The surface we are looking at is made mostly of helices and the loops beside them, with leucines, valine and prolines lying among polar and charged side chains. It belongs to our target, a DUF86 domain-containing protein from Cyanophyceae, and a 68-residue minibinder covers it with two helices. All the structures and binding outcomes here are computed, not measured.

Here is the target: MPSRAWPLRIQDILDAIARIQQATAGMSYEQFEDMEDLVLHGILYNFVIIGEASINVNDSIKSRYPQIPWRLMGDMRNVMTHEYFRVKQRLVWNTIENHLPAVVPMLETLLQQEMGEE

And here is the starting binder: MTIEEFIEELLERQDRVGKAAQALGKTLDPNSEAQKKLMQSLFAQIFALAELIEEYEEILEELEDADN

In silico complex, binder last:
Amino acid sequence: MPSRAWPLRIQDILDAIARIQQATAGMSYEQFEDMEDLVLHGILYNFVIIGEASINVNDSIKSRYPQIPWRLMGDMRNVMTHEYFRVKQRLVWNTIENHLPAVVPMLETLLQQEMGEE
Amino acid sequence: MTIEEFIEELLERQDRVGKAAQALGKTLDPNSEAQKKLMQSLFAQIFALAELIEEYEEILEELEDADN
Repeated sequence: MPSRAWPLRIQDILDAIARIQQATAGMSYEQFEDMEDLVLHGILYNFVIIGEASINVNDSIKSRYPQIPWRLMGDMRNVMTHEYFRVKQRLVWNTIENHLPAVVPMLETLLQQEMGEE
Repeated sequence: MTIEEFIEELLERQDRVGKAAQALGKTLDPNSEAQKKLMQSLFAQIFALAELIEEYEEILEELEDADN
């Protein structure tokens, strides 16, 4: 049903953020820089999930929650490549350490407000 | 201040704005238009700093290539 597809997309974003956070938990920046390709590819896949899910949230929801950076998250699908990760490591680090955690409570509030309790 | 030092300053600023966005996100009142606008501003700054950092990193790479 089209009217219910967006809650799954919000949950997809939350789940992907949690997986990225688990993969980097406890890392220093130096360990992040030395990350093996297998771990890196797992993180990149989750950035793709965030981007695609963000694009697929309907515009009426996005307009009610302008504090959530929908365009920035959608751009992650195309920007977060293997090359970007290795060359712009500080920018990717800031995204994981600061920007993704900032979005989580806003997405949780969105689900609470738009779906209510069950 | 060198280009490298300027890039580091921009990264530090982006980190501070990101931490502010994280702190606001934890307590954001969904009924406060002022807090929503503040969050929008914080993410706008994060994006603008990322673009500027990338621009200066490209300039630095061009200068290094020209020296070789």

On the binder's first helix, E8 forms a salt bridge with target R90, L11 rests against R90 and L91, and Q14 and D15 hydrogen-bond to N94 and N98. Its second helix runs from the target's loop around Q67, past L72 and H99, to Y84 and K88. Each trial makes one change to the best design so far and is compared with that design.

## Trial 1: Q22F

We begin on the first helix with Q22F, which is predicted to reduce affinity. The glutamine lies against target P101 and A102, and so does the phenylalanine. Elsewhere, binder L28 gains a contact with target M106, while binder E54 loses one with target L91. Those contacts do not clearly explain the loss, though a rigid, nonpolar ring may suit this spot poorly. We keep the glutamine.

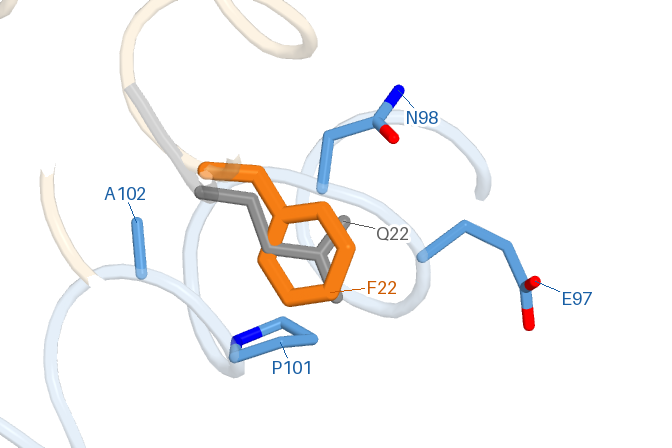
Q22F, with the old side chain in gray, the new one in orange, and target E97, N98, P101 and A102 in blue. Dashes in these pictures mark polar contacts in a single prediction; the text follows the consensus of the predictions, so the two can differ.

## Trial 2: I46M

Given I46M, on the second helix, predicted binding stays about level. The isoleucine touches target H99, and the longer methionine reaches N98 as well. New contacts appear elsewhere, including a hydrogen bond from binder K36 to the backbone of target R64, but the losses include binder E8's salt bridge to R90 and binder D15's hydrogen bond to N98. Gains and losses plausibly cancel, and I46 stays.

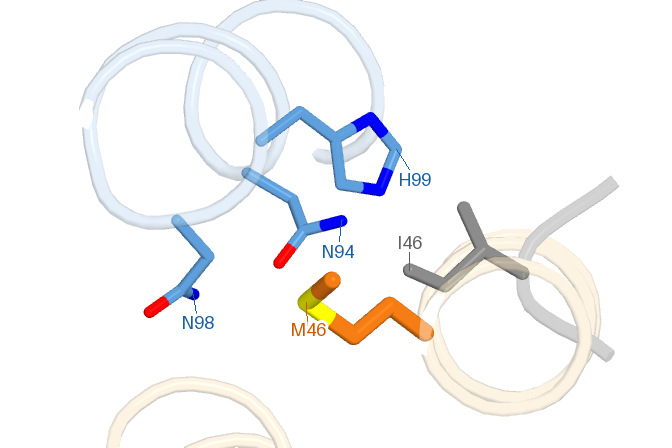
I46M beside target N94, N98 and H99.

## Trial 3: F43R

F43R makes the design bind far worse, according to the prediction. The phenylalanine sits on the second helix against target P69, L72 and V103, all nonpolar. With arginine, the binder cannot be placed reliably, so we have no new contacts to read. A likely reason is the cost of burying a charge among those side chains. We keep F43.

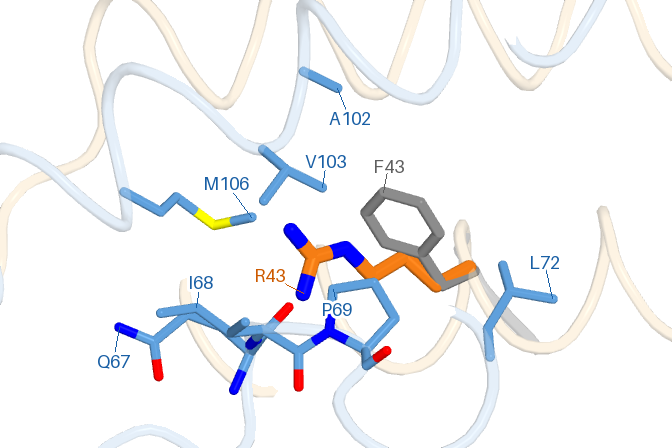
F43R, laid onto the earlier design's pose, with target P69, L72, V103 and their neighbors.

## Trial 4: Q22S

The change Q22S is classed as enhancing predicted affinity. Where glutamine leans on target P101 and A102, serine only grazes those residues and N98, so closer contact is not the explanation. Perhaps a small polar group is easier to accommodate here than either glutamine or phenylalanine. The serine variant becomes the best design so far.

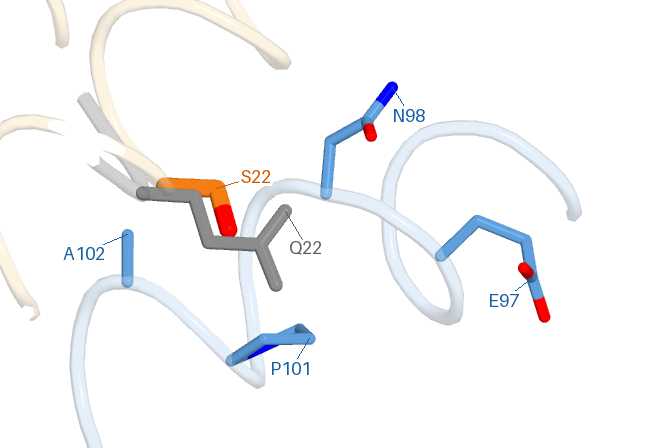
Q22S next to target E97, N98, P101 and A102.

## Trial 5: G25W

With G25W, computed binding drops sharply. This glycine, late in the first helix, brushes target A102 and P105, and the tryptophan variant has no dependable placement. Glycine lets a helix come very close to another surface, so we can infer that there is too little room for so large a ring. G25 stays.

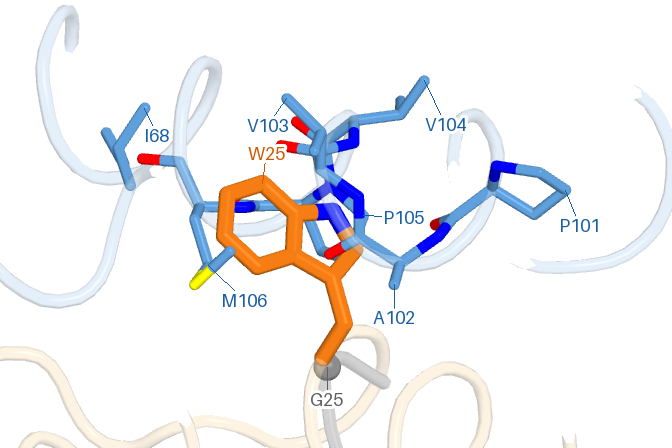
G25W, superimposed on the earlier design's pose, near target A102, P105 and M106.

## Trial 6: A50P

A50P is expected to make the design bind much worse. The alanine, within the second helix, makes light contact with target L91; with proline, the binding arrangement is uncertain. Proline lacks the backbone hydrogen that a helix uses for hydrogen bonding, so it probably distorts a helix that supplies much of the interface. We keep the alanine.

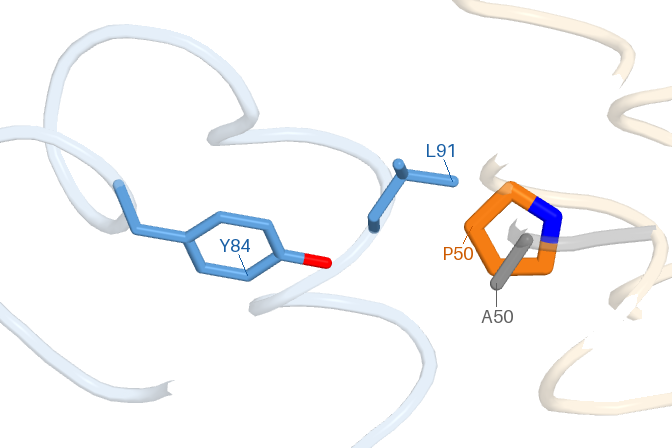
A50P with target Y84 and L91.

## Trial 7: F47I

Next is F47I, and the prediction is affinity-enhancing. Both side chains reach from the second helix to target L72, so the partner is unchanged and the contacts leave the gain unexplained. Isoleucine may offer the same hydrophobic contact in a smaller shape that fits more easily. We carry I47 forward along with S22.

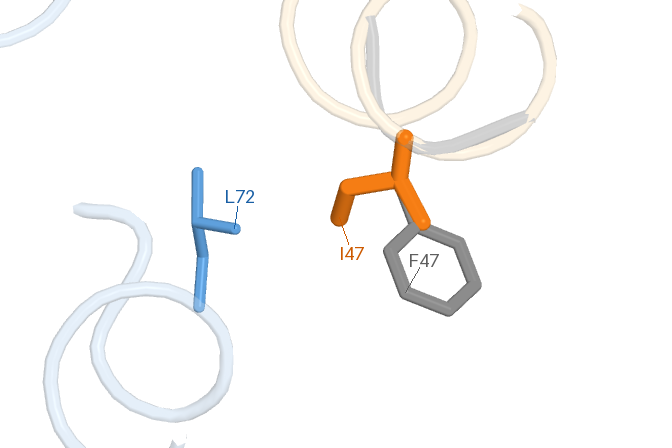
F47I beside target L72.

## Trial 8: K26V

Modelled binding falls steeply with K26V. The lysine, near the end of the first helix, only skims target P105, yet the valine variant cannot be positioned with confidence. So slight a contact hardly accounts for that. Valine's weaker preference for helices could matter, as could the lost charge. K26 remains.

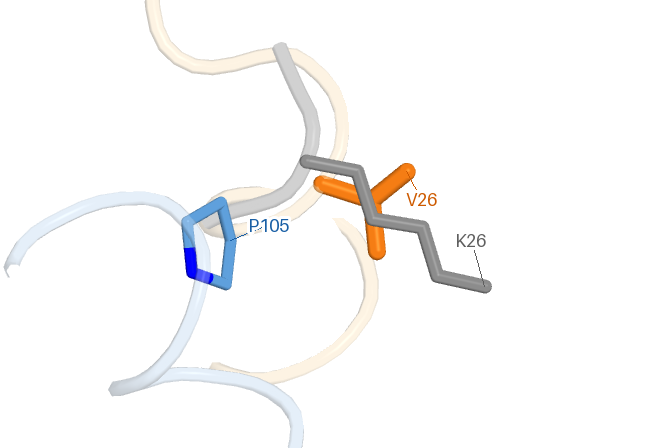
K26V near target P105.

## Trial 9: F43Y

F43Y is predicted to make the binder hold the target far less well. In the best design so far, F43 touches target P69, L72 and A102. Tyrosine keeps P69 and L72, loses A102, and hydrogen-bonds to the backbone of target H99. Notice that a new hydrogen bond need not be a net gain: the hydroxyl presumably has to shed water, and may push the ring out of its preferred seat. We keep phenylalanine.

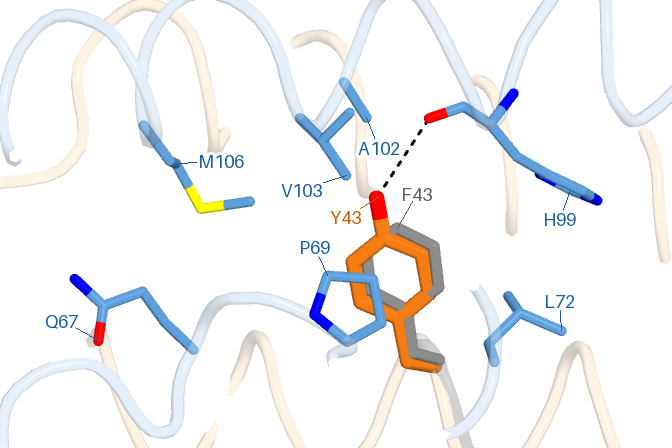
F43Y among target P69, L72, H99 and A102.

## Trial 10: F43V

At the same position, F43V comes out as strongly affinity-reducing in the prediction. Phenylalanine spans target P69, L72 and A102, whereas valine gives no trustworthy picture of the complex. Valine is nonpolar but much shorter, which suggests that this patch needs reach and bulk as well as hydrophobicity. The change is set aside.

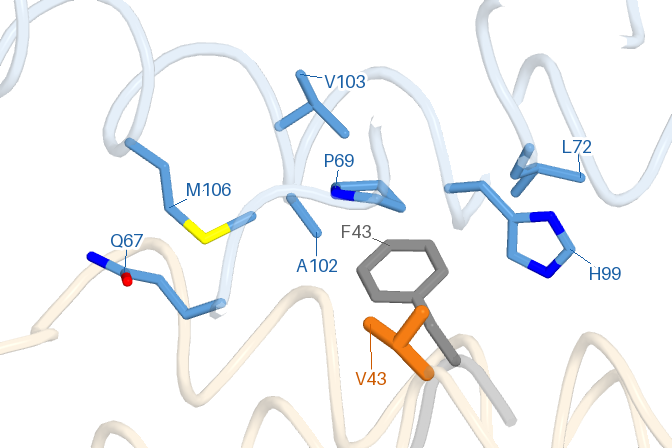
F43V facing target P69, L72, A102 and V103.

## Trial 11: K19Y

Given K19Y, predicted binding drops a long way. Lysine and tyrosine, on the first helix, both make only glancing contact with target N98, so the contacts do not explain this one. The lysine's charge or flexibility might matter in some less direct way. We keep K19.

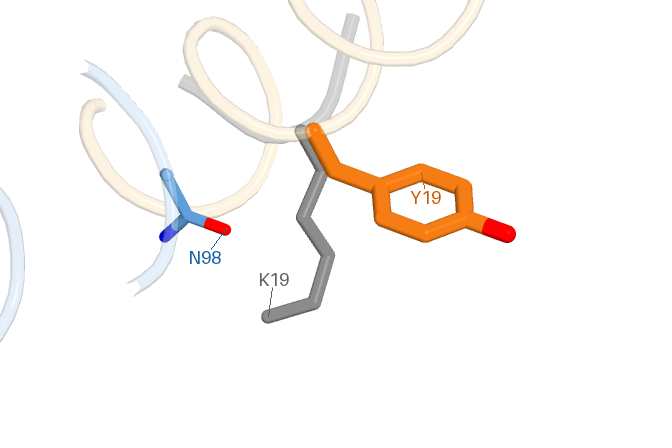
K19Y alongside target N98.

## Trial 12: G18H

G18H makes the modelled binding much weaker. The glycine sits on the first helix, just touching target N98 and H99, and with histidine the binder finds no well-defined position. As at binder position 25, the likely trouble is a ring placed where the helix passes close to the target. G18 stays.

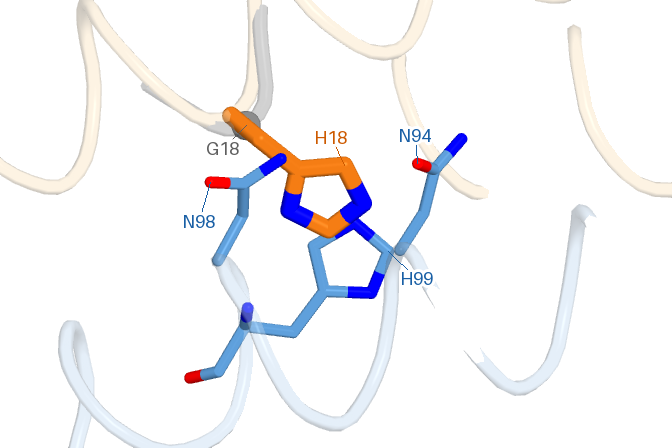
G18H, placed on the earlier design's pose, with target N94, N98 and H99.

## Trial 13: E58W

For E58W, the computed result is roughly affinity-neutral. Position 58 lies far along the second helix, and neither glutamate nor tryptophan keeps up any contact with the target. A large hydrophobic side chain seems to offer nothing when it has no partner within reach. We stay with glutamate.

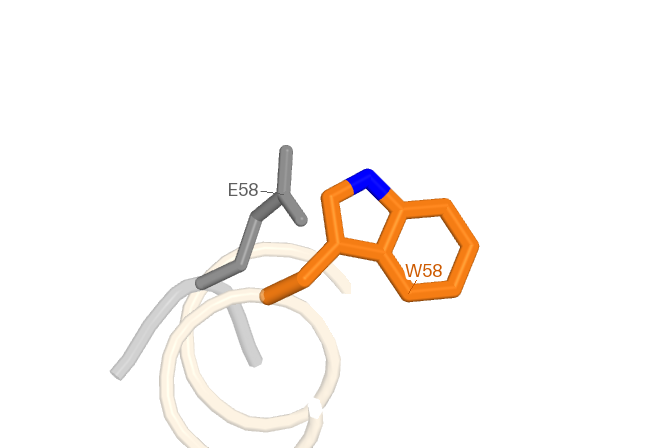
E58W, with no target residue close enough to be drawn.

## Trial 14: F43N

With F43N, expected binding falls heavily. We give up the ring that lies against target P69, L72 and A102, and no reliable arrangement takes its place. Asparagine is both small and polar, so it probably combines the poor reach of valine with the burial cost of arginine and tyrosine. F43 is retained.

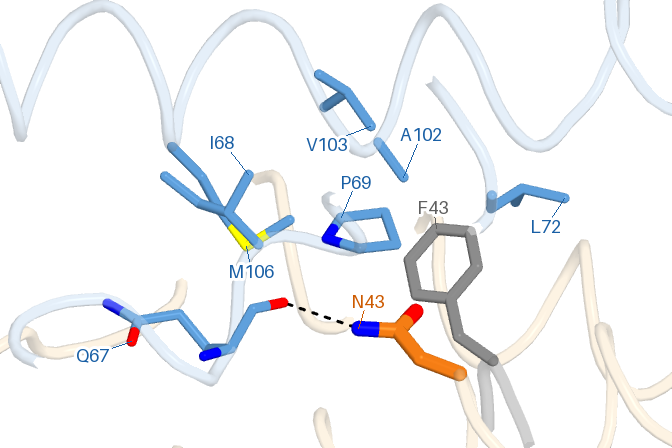
F43N with target P69, L72, A102 and V103.

## Trial 15: G18Q

G18Q leaves the design binding far worse in the prediction. Glycine's light contact with target N98 and H99 again gives way to an uncertain complex. Glutamine is more flexible than histidine and still suffers a large loss, which supports the idea that space is the limit here. We keep the glycine.

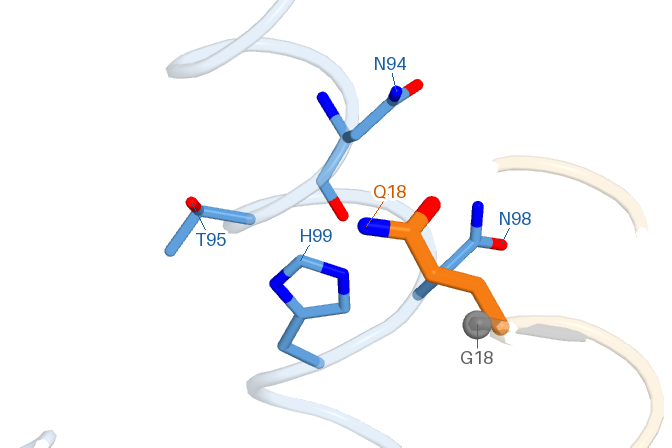
G18Q, overlaid on the earlier design's pose, near target N94, T95, N98 and H99.

## Trial 16: M39V

The mutant M39V is predicted to have greatly reduced affinity. From the second helix, methionine reaches both target Q67 and M106, while the valine variant cannot be placed with any certainty. A short, branched side chain probably cannot bridge that distance, and it is also less favorable in a helix. M39 stays.

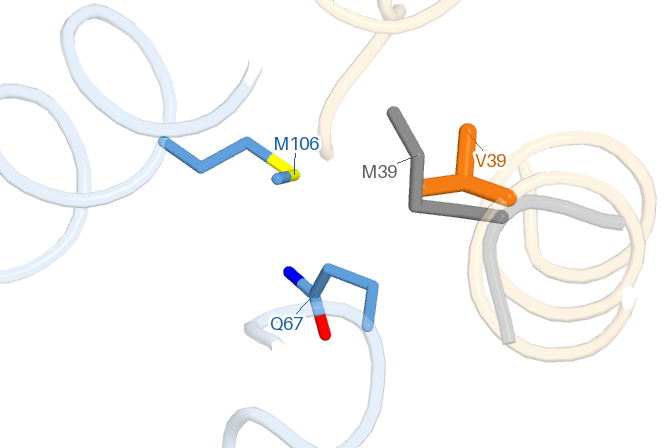
M39V with target Q67 and M106.

## Trial 17: S22R

Given S22R, predicted binding rises. Serine only brushes target N98, P101 and A102; arginine lies along N98 and P101 and hydrogen-bonds to the backbone of target E97. Its long stem and polar tip plausibly supply both packing and a bond that glutamine, phenylalanine and serine do not make here. We carry R22 forward.

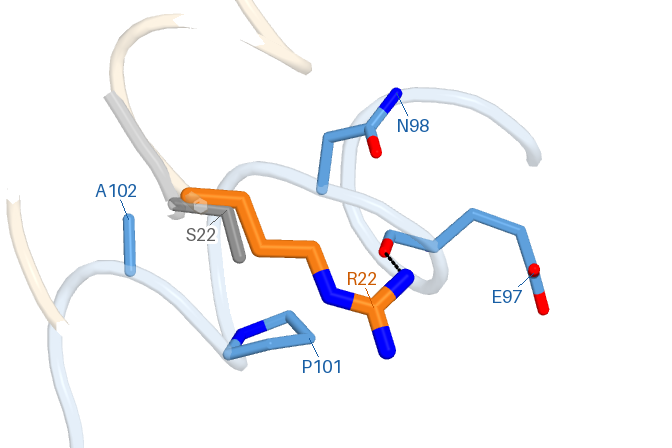
S22R beside target E97, N98, P101 and A102.

## What this target wants

The best design overall differs from the start by Q22R, reached by way of serine, and F47I. It is predicted to bind far better than the starting design, and its interface is modelled with confidence.

Here is its sequence: MTIEEFIEELLERQDRVGKAARALGKTLDPNSEAQKKLMQSLFAQIIALAELIEEYEEILEELEDADN

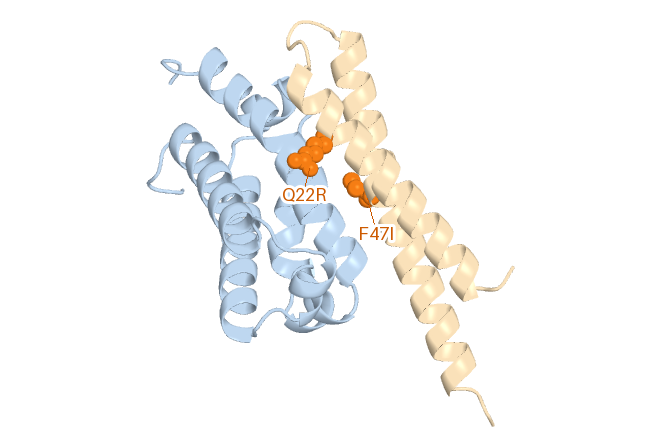
The whole final complex, with the target in pale blue, the binder in pale orange, and the changed side chains R22 and I47 as orange spheres.

The predictions favor a hydrophobic center on the binder's second helix. Position 43 wants phenylalanine, which in the final design touches target P69, L72, H99, A102 and V103; arginine, tyrosine, valine and asparagine all fare far worse. Around it, the long methionine is preferred to valine at 39, isoleucine to phenylalanine at 47, and isoleucine and methionine do about equally well at 46.

On the first helix, the predictions favor glycine at 18 and 25, where space appears tight, and a polar residue at 22, best of all an arginine that reaches the backbone of target E97. Binder E8 and E57 keep their salt bridges to target R90 and K88, and binder Q14, D15 and E54 their hydrogen bonds to target N94, N98 and Y84, although no trial tests those positions directly.

Finally, the predictions argue against bulk at those two glycines, phenylalanine at 22, proline at 50, and trading the lysines at 19 and 26 for tyrosine and valine respectively. Even where a binder residue hardly meets this target, replacing it can carry a large predicted cost.